This design problem concerns an EthD family reductase from Pseudonocardia, and the sequence used may be only one domain of it.

Target sequence: MYLLTATYAHPDDPERFLAHFRDVHSPIVRRFPGLRHLSWSRCETADGTPPPDHLIARVGFADRESALAALASPAGKEAVDDLALFAGAGVRIDLGEEVVEL

Starting binder, a minibinder of 83 residues: SDPSRETVDVPLAPDAPPRPFQLPALAVLRDARGDVVVVLVNLLIRPRAPDEHEVEVLDAPANVRVEPRDEGRTIRVTFELLQ

Structures and binding effects alike are computed throughout this document; none of them has been measured.

The first round tests Phe21Tyr + Pro24Met, and the pair seems to diminish affinity, with a large predicted loss. Both residues sit on the binder's second strand. In the parent sequence, Phe21 lies against the target's Ala89 and Gly90, while Pro24 fills a greasy spot beside Leu83, Val91 and Ile93. The model finds no dependable placement for the variant, so its new contacts cannot be read. Tyrosine's added polar hydroxyl may suit the Ala89 and Gly90 surface poorly, but the two mutations cannot be separated. The parent sequence stays.

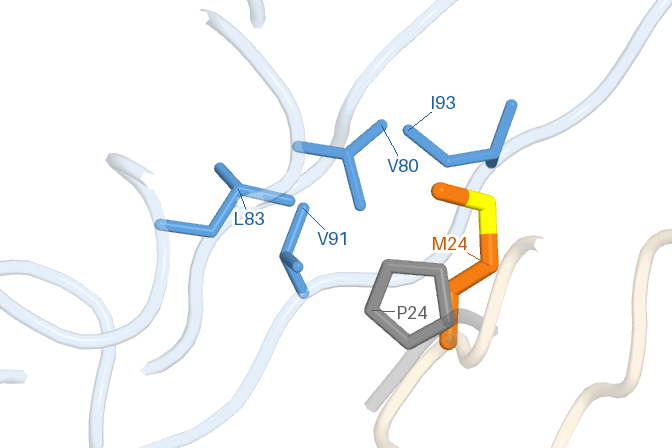
Close-up of Pro24Met, with the old side chain in gray, the new one in orange and the target's Val80, Leu83, Val91 and Ile93 in blue. Dashes in these pictures mark polar contacts in a single prediction; the text counts only contacts that most of the models share.

It is binding to the target that is assessed next for the Val28Ala + Leu40Gly variant; the variant is predicted to bind far less strongly than the parent sequence. Val28, on strand 2, packs against the target's Ala72, and Leu40, on strand 3, covers Ile93 and Leu95. Both replacements are smaller, and glycine has no side chain at all, so the likely cost is lost hydrophobic cover. The variant's pose is too uncertain to show which change matters more. Neither is carried forward.

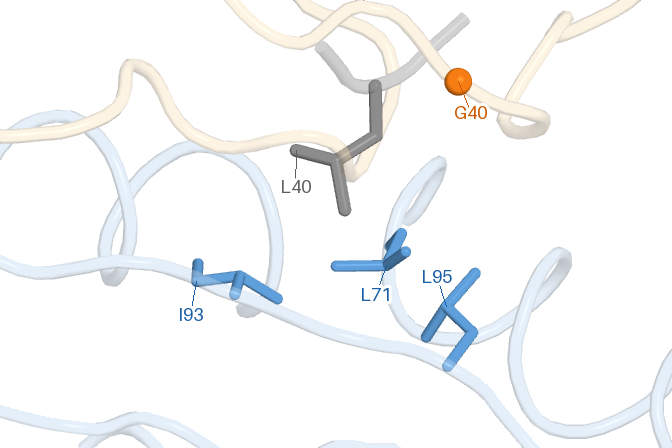
Close-up of Leu40Gly, with the variant laid onto the earlier design's pose and the target's Leu71, Ile93 and Leu95 drawn.

Once Gln22Glu is in place, the binder is predicted to bind the target more loosely, a plain loss rather than a drastic one. Residue 22 is on strand 2, where its backbone hydrogen-bonds with the backbone of the target's Val91. That bond survives, but the side chain no longer packs on Arg92. Elsewhere, the binder's Arg19 gains a salt bridge with Asp12, while Pro17 loses its contact with Ala89. A negative charge near Arg92 looks sensible on paper, yet no salt bridge between them appears here, and the contacts do not fully explain the loss. The parent sequence is kept.

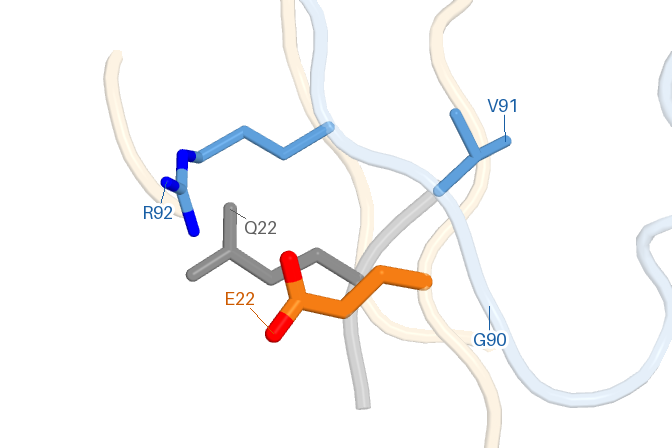
Close-up of Gln22Glu, with the target's Gly90, Val91 and Arg92 drawn.

In the Ala16Gly + Asp51Val variant, the binder's hold on the target is predicted to be stronger. Both positions are in loops. Ala16 only grazes the target's Gly88, and Gly16 makes no lasting contact; residue 51 has none before or after. The visible changes are indirect: the binder's Ala13 leaves Gly88, and the side chain of Arg19 gains a hydrogen bond to the backbone of Ala89. That new bond may help, but credit cannot be divided between the two mutations. Both are carried forward, and this variant becomes the parent sequence.

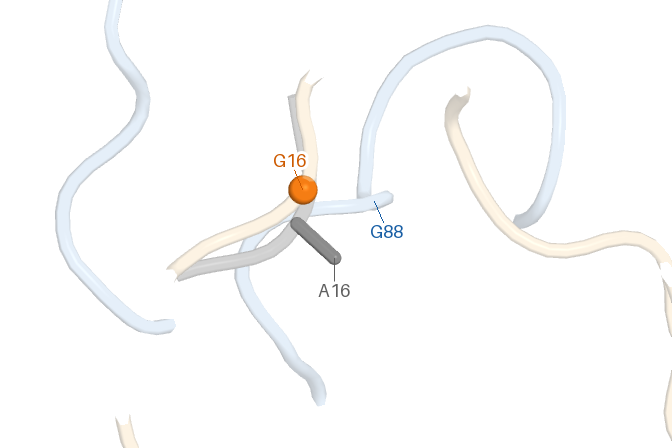
Close-up of Ala16Gly beside the target's Gly88.

Pro17Thr seems to diminish affinity, and the predicted drop is large. Pro17 belongs to a binder loop and rests on the target's Ala89. With threonine the model no longer settles on a trustworthy pose, so there is no replacement contact to describe. Threonine lacks proline's rigid ring, which may be what holds this loop in a useful shape. The mutation is dropped.

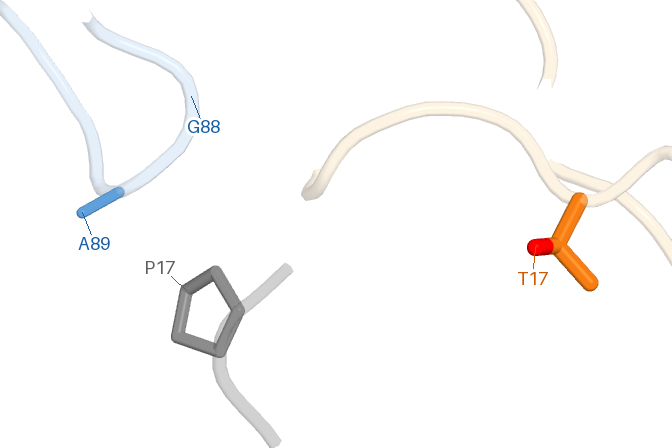
Close-up of Pro17Thr, with the variant laid onto the earlier design's pose and the target's Gly88 and Ala89 drawn.

It is binding to the target that is assessed for the Arg19Gln + Val38Phe variant; the variant is predicted to bind much less strongly than the parent sequence. Arg19, in a loop, reaches the backbone of the target's Ala89 with a side-chain hydrogen bond. Val38, on strand 3, packs against Leu68 and Leu71. Phenylalanine is considerably larger than valine and may crowd that helical surface, but the predicted pose is unreliable and the round does not isolate either mutation. Both are set aside.

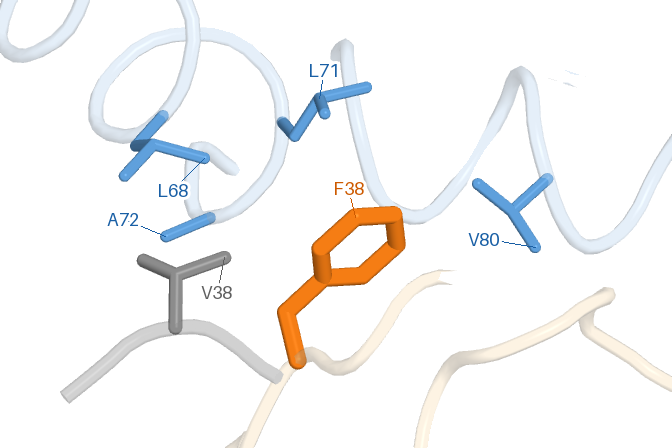
Close-up of Val38Phe, with the target's Leu68, Leu71, Ala72 and Val80 drawn.

Once Arg19Tyr is introduced, the binder is predicted to bind the target far more loosely. This round changes Arg19 alone. The hydrogen bond to the backbone of the target's Ala89 disappears, and Tyr19 finds no stable partner in its place. Farther along, the binder's Leu26 also loses its packing on Lys77. Tyrosine lacks arginine's positive charge, and losing the polar contact may contribute to the drop. The parent sequence keeps its arginine.

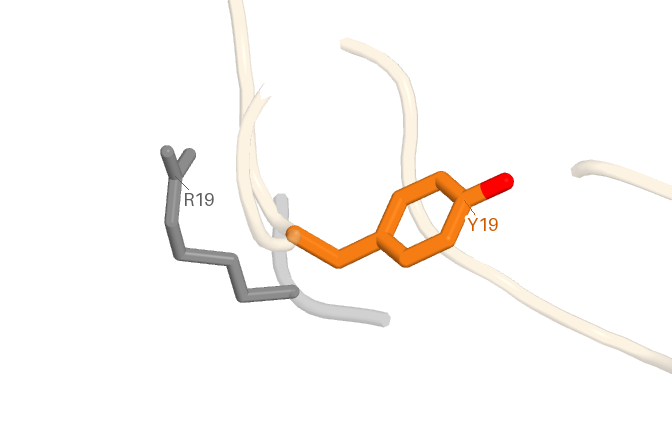
Close-up of Arg19Tyr, with the old binder laid onto the new pose and no target residue close enough to be drawn.

In the Leu26Val + Val28Tyr variant, the binder's hold on the target is predicted to be much weaker. Leu26 and Val28 are strand 2 neighbors facing the target's helices. Leu26 packs on Leu71, Lys77 and Val80; the shorter Val26 keeps only Val80. Tyr28 packs on Leu71 and Ala72 and adds a side-chain hydrogen bond to the backbone of Leu71, but gives up Lys77. Arg19's bond to Ala89 is lost as well. The reduced cover at position 26 may outweigh the new bond, though the pair cannot be untangled. Neither mutation is kept.

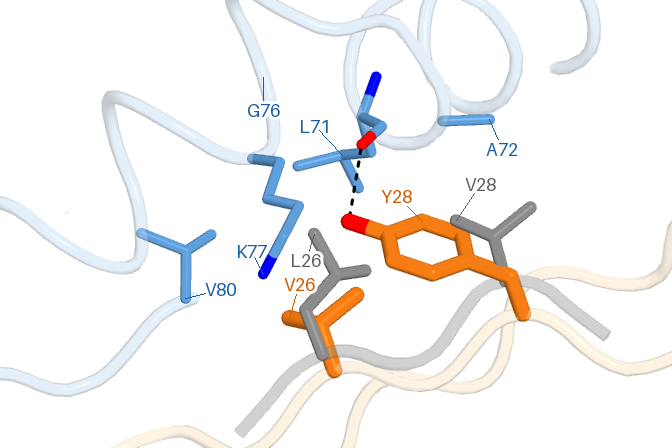
Close-up of Leu26Val and Val28Tyr, with the target's Leu71, Ala72, Gly76, Lys77 and Val80 drawn.

Pro11Lys seems to enhance affinity, a plain predicted gain. Residue 11 is on the binder's first strand, where proline packs on the target's Ala84. Lysine makes only slight contact with that alanine. Two contacts elsewhere also go: Pro24 with Val91, and Val38 with Leu71. By contact alone this looks like a step backward, so the listed interactions do not explain the improvement. Because the mutation is tested alone, the gain does belong to it. Lys11 joins Gly16 and Val51 in the new parent sequence.

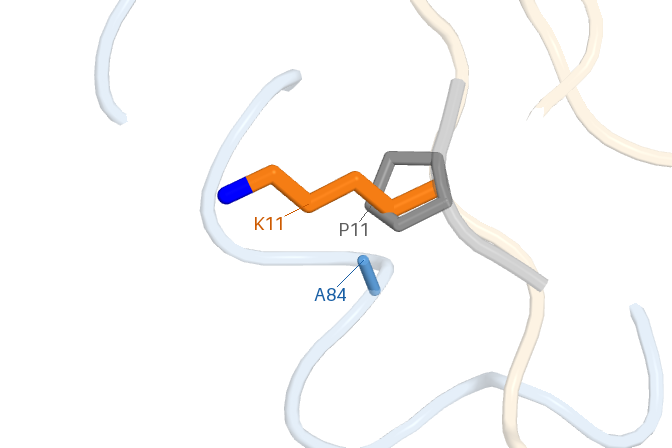
Close-up of Pro11Lys beside the target's Ala84.

It is binding to the target that is assessed for the Leu23His + Leu40Ile variant; the variant is predicted to bind about as strongly as the parent sequence. Leu23, on strand 2, lies loosely near the target's Ala87, Gly90 and Val91. His23 packs on Leu83 and makes a backbone hydrogen bond with Val91. On strand 3, Ile40 holds on to Ile93 and exchanges Leu95 for Leu71. Isoleucine is as large and greasy as leucine, which may be why the swap is tolerated. With no clear gain, the parent sequence remains.

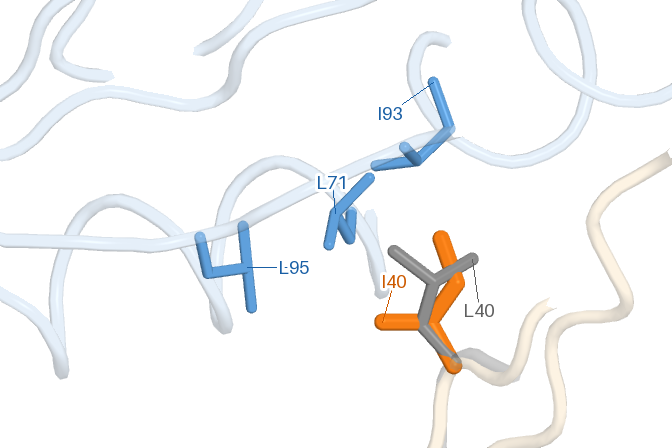
Close-up of Leu40Ile, with the target's Leu71, Ile93 and Leu95 drawn.

Once Leu40Met is made, the binder is predicted to bind the target much more loosely. At the mutated position itself, nothing appears to be missing: Met40 retains Ile93 and Leu95 and adds the target's Leu71. The losses lie on the neighboring strand, where Leu26 no longer packs on Lys77 or Val80 and Val28 no longer packs on Lys77. A disturbed neighborhood may explain the drop, but Met40's own contacts do not. Leu40 is retained.

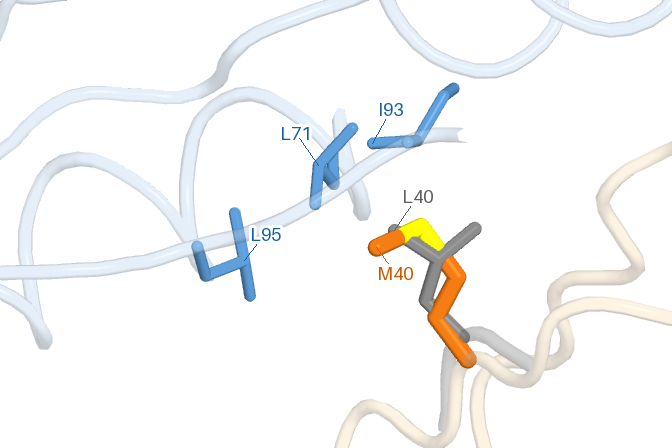
Close-up of Leu40Met, with the target's Leu71, Ile93 and Leu95 drawn.

In the Arg19Gly variant, the binder's hold on the target is predicted to be far weaker. In the current parent sequence, Arg19 touches the target's Ala9, His10 and Ala89 only lightly. Glycine, without a side chain, reaches none of them steadily. Pro24 regains packing on Val91, which evidently does not compensate in the prediction. So large a drop from such light contacts suggests that they understate the role of this position. Arg19 stays.

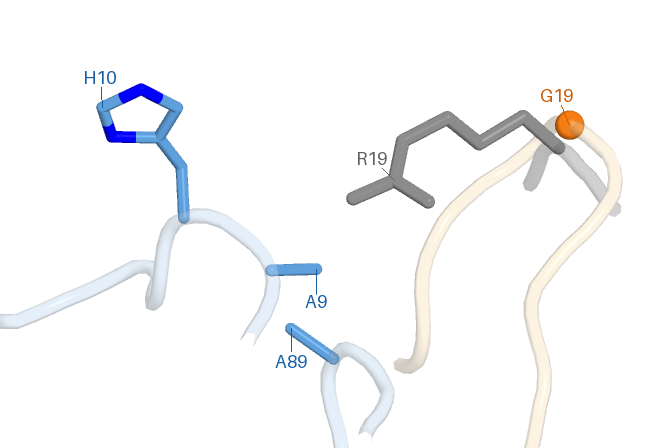
Close-up of Arg19Gly, with the target's Ala9, His10 and Ala89 drawn.

Arg19Leu + Leu23Met seems to leave affinity intact, with the prediction close to that of the parent sequence. Leu19 makes no steady contact with the target, just like the tyrosine and glycine tried there. Met23, however, packs on Leu83, Gly90 and Val91, where Leu23 had only loose contact. That extra hydrophobic packing may offset the loss of arginine, or leucine may simply be acceptable at 19; this round cannot tell. The variant is not carried forward.

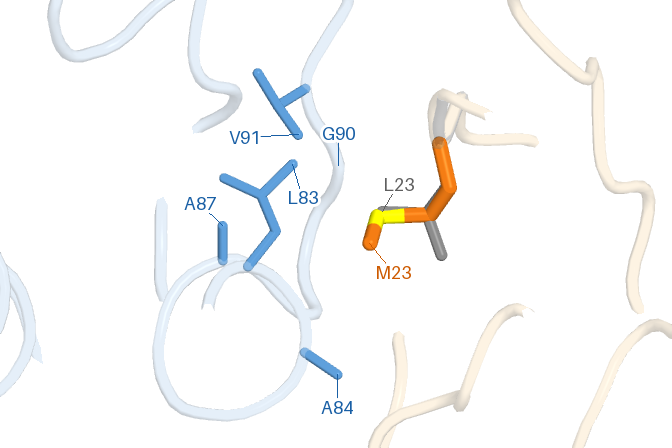
Close-up of Leu23Met, with the target's Leu83, Ala84, Ala87, Gly90 and Val91 drawn.

It is binding to the target that is assessed for the Pro17Ala + Gln22Phe variant; the variant is predicted to bind far less strongly than the parent sequence. Ala17 loses the contact that Pro17 makes with the target's Ala89, and the binder's Phe21 leaves Ala89 too. Phe22 keeps both the backbone hydrogen bond with Val91 and the packing on Arg92. Like threonine, alanine lacks proline's ring, so position 17 is a plausible source of the loss, though not a proven one. Both mutations are discarded.

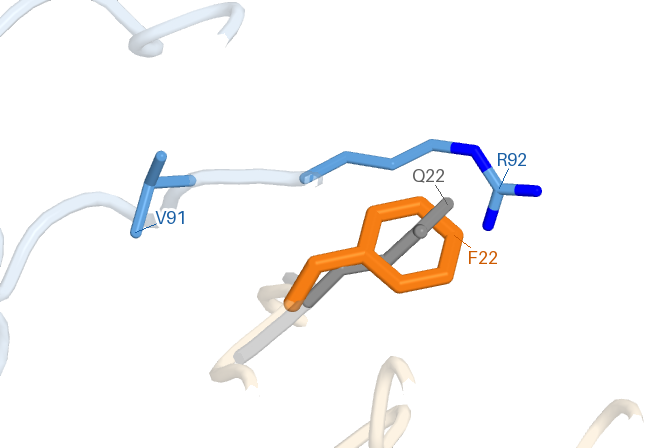
Close-up of Gln22Phe, with the target's Val91 and Arg92 drawn.

Once Lys11Leu + Val28Ile is introduced, the binder is predicted to bind the target about as before. Leu11 packs on the target's Ala84, which Lys11 barely reaches. Ile28 keeps Ala72 but loses Lys77, and Leu26 loses Lys77 as well. Isoleucine is only slightly larger than valine and equally nonpolar, a modest change that this surface may accommodate. Any opposing effects of the two mutations would be hidden. The parent sequence is unchanged.

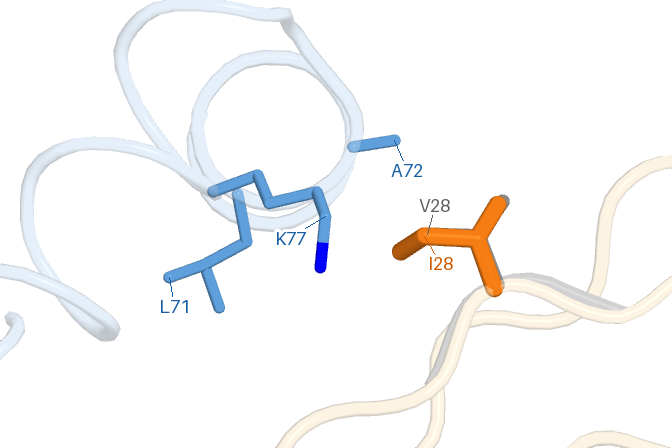
Close-up of Val28Ile, with the target's Leu71, Ala72 and Lys77 drawn.

In the Arg19Met + Leu26Ile variant, the binder's hold on the target is predicted to be much weaker. Met19 has no steady target contact. Ile26 is reduced to a light touch on Leu71 and Val80, where Leu26 packs firmly on both and on Lys77. The binder's Val28 and Leu40 also lose contacts, with Lys77 and Leu95 respectively. Isoleucine matches leucine in size and polarity, so its different shape may matter here, but the change at 19 clouds the reading. Neither mutation is adopted.

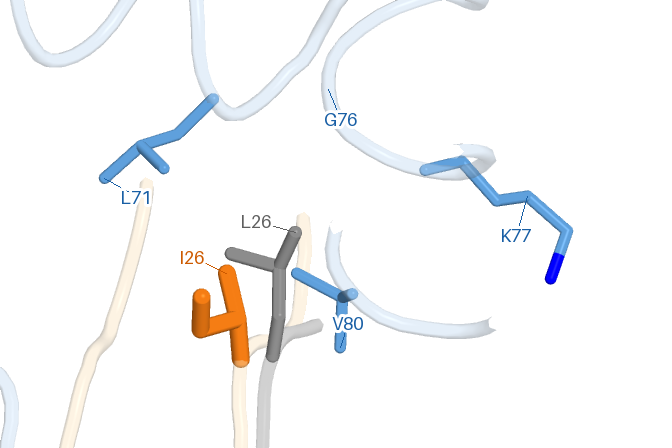
Close-up of Leu26Ile, with the target's Leu71, Gly76, Lys77 and Val80 drawn.

Leu40Ala seems to diminish affinity, and the predicted loss is large. Ala40 barely meets the target's Ile93 and no longer reaches Leu95. Leu26 again loses Lys77 and Val80, and Val28 loses Lys77. Alanine is nonpolar but much smaller than leucine, so the likeliest cause is that it leaves this hydrophobic patch poorly covered. Leu40 is kept.

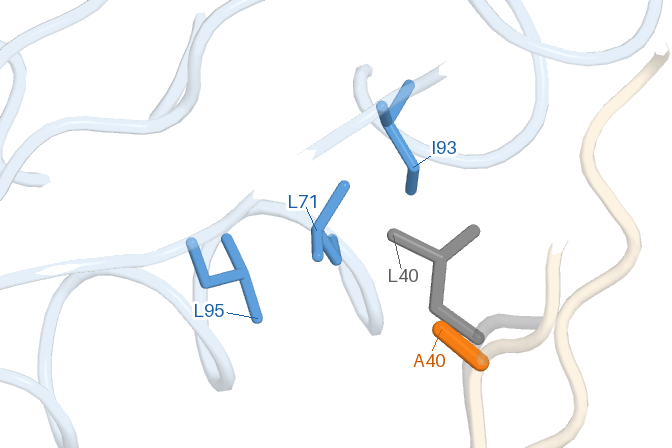
Close-up of Leu40Ala, with the target's Leu71, Ile93 and Leu95 drawn.

It is binding to the target that is assessed for the Gln22Glu + Val38Asn variant; the variant is predicted to bind far less strongly than the parent sequence. This time Glu22 does form a salt bridge with the target's Arg92, and it keeps its backbone bond with Val91. Asn38 still packs on Leu68, but it places a polar side chain against a greasy one, which may be costly. Leu26 shifts from Lys77 and Val80 toward Ala72. The salt bridge does not rescue the pair, and neither mutation is carried forward.

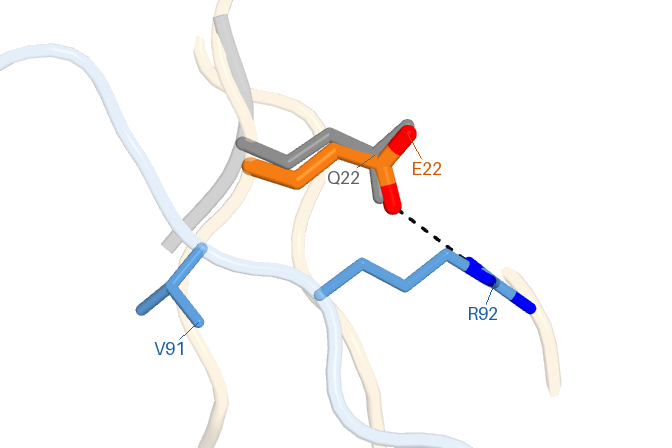
Close-up of Gln22Glu, with the target's Val91 and Arg92 drawn.

Once Gln22Val + Leu23Thr is in place, the binder is predicted to bind the target about as before. Val22 keeps the backbone hydrogen bond with Val91 and the packing on Arg92, and also packs on Val91. Thr23 retains only a faint contact with Val91. The preserved contacts at 22 may account for the steady result, although the two mutations could also offset each other. The parent sequence is left as it is.

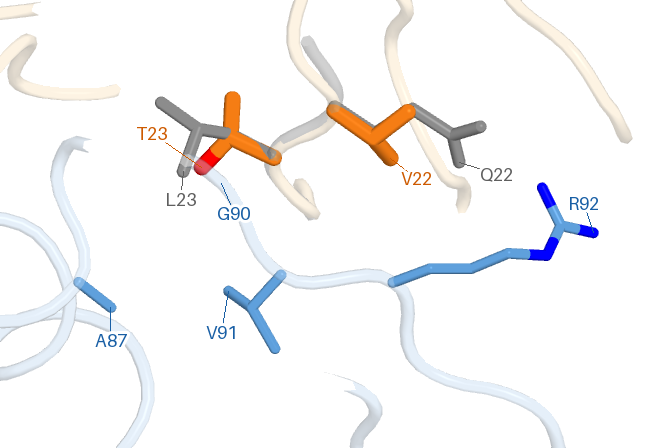
Close-up of Gln22Val and Leu23Thr, with the target's Ala87, Gly90, Val91 and Arg92 drawn.

The overall best is therefore the parent sequence carrying Pro11Lys, Ala16Gly and Asp51Val, predicted to bind far more strongly than the starting design.

Final binder: SDPSRETVDVKLAPDGPPRPFQLPALAVLRDARGDVVVVLVNLLIRPRAPVEHEVEVLDAPANVRVEPRDEGRTIRVTFELLQ

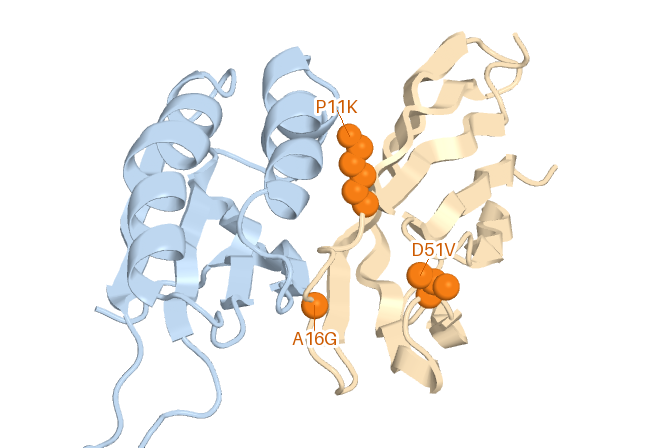
The whole final complex, with the target in pale blue, the binder in pale orange and the side chains that differ from the start as orange spheres.

What this target wants, according to the predictions, is a compact nonpolar face on the binder's second and third strands. Leu40 is the best-supported anchor, covering Ile93 and Leu95: alanine and methionine each fail alone, while isoleucine is tolerated alongside Leu23His. Leu26, Val28 and Val38 meet the helical surface around Leu68, Leu71, Ala72, Lys77 and Val80. The predictions favor keeping leucine at 26 and a modest nonpolar side chain at 28, where isoleucine passes; at 38, both a bulky aromatic and a polar residue appear in losing pairs. Evidence at these three positions comes only from combinations, so it remains provisional.

At the loop end, the predictions favor Pro17 against Ala89; threonine fails there alone and alanine fails in a pair. Arg19 also deserves protection, since tyrosine and glycine each fail alone, although leucine survives beside Leu23Met. Phe21 and Pro24 are best left in place until they are tested separately.

Position 22 keeps its backbone bond with Val91 in every variant tried. Glutamate is disfavored there despite the nearby Arg92, whereas valine is tolerated beside Leu23Thr. Position 23 looks permissive, again only in pairs. The predicted gains come from the edges: lysine at 11, and glycine at 16 together with valine at 51, whose separate shares are unknown. The predictions thus favor preserving the central nonpolar packing and exploring the periphery, and they caution against judging a mutation by its contacts alone.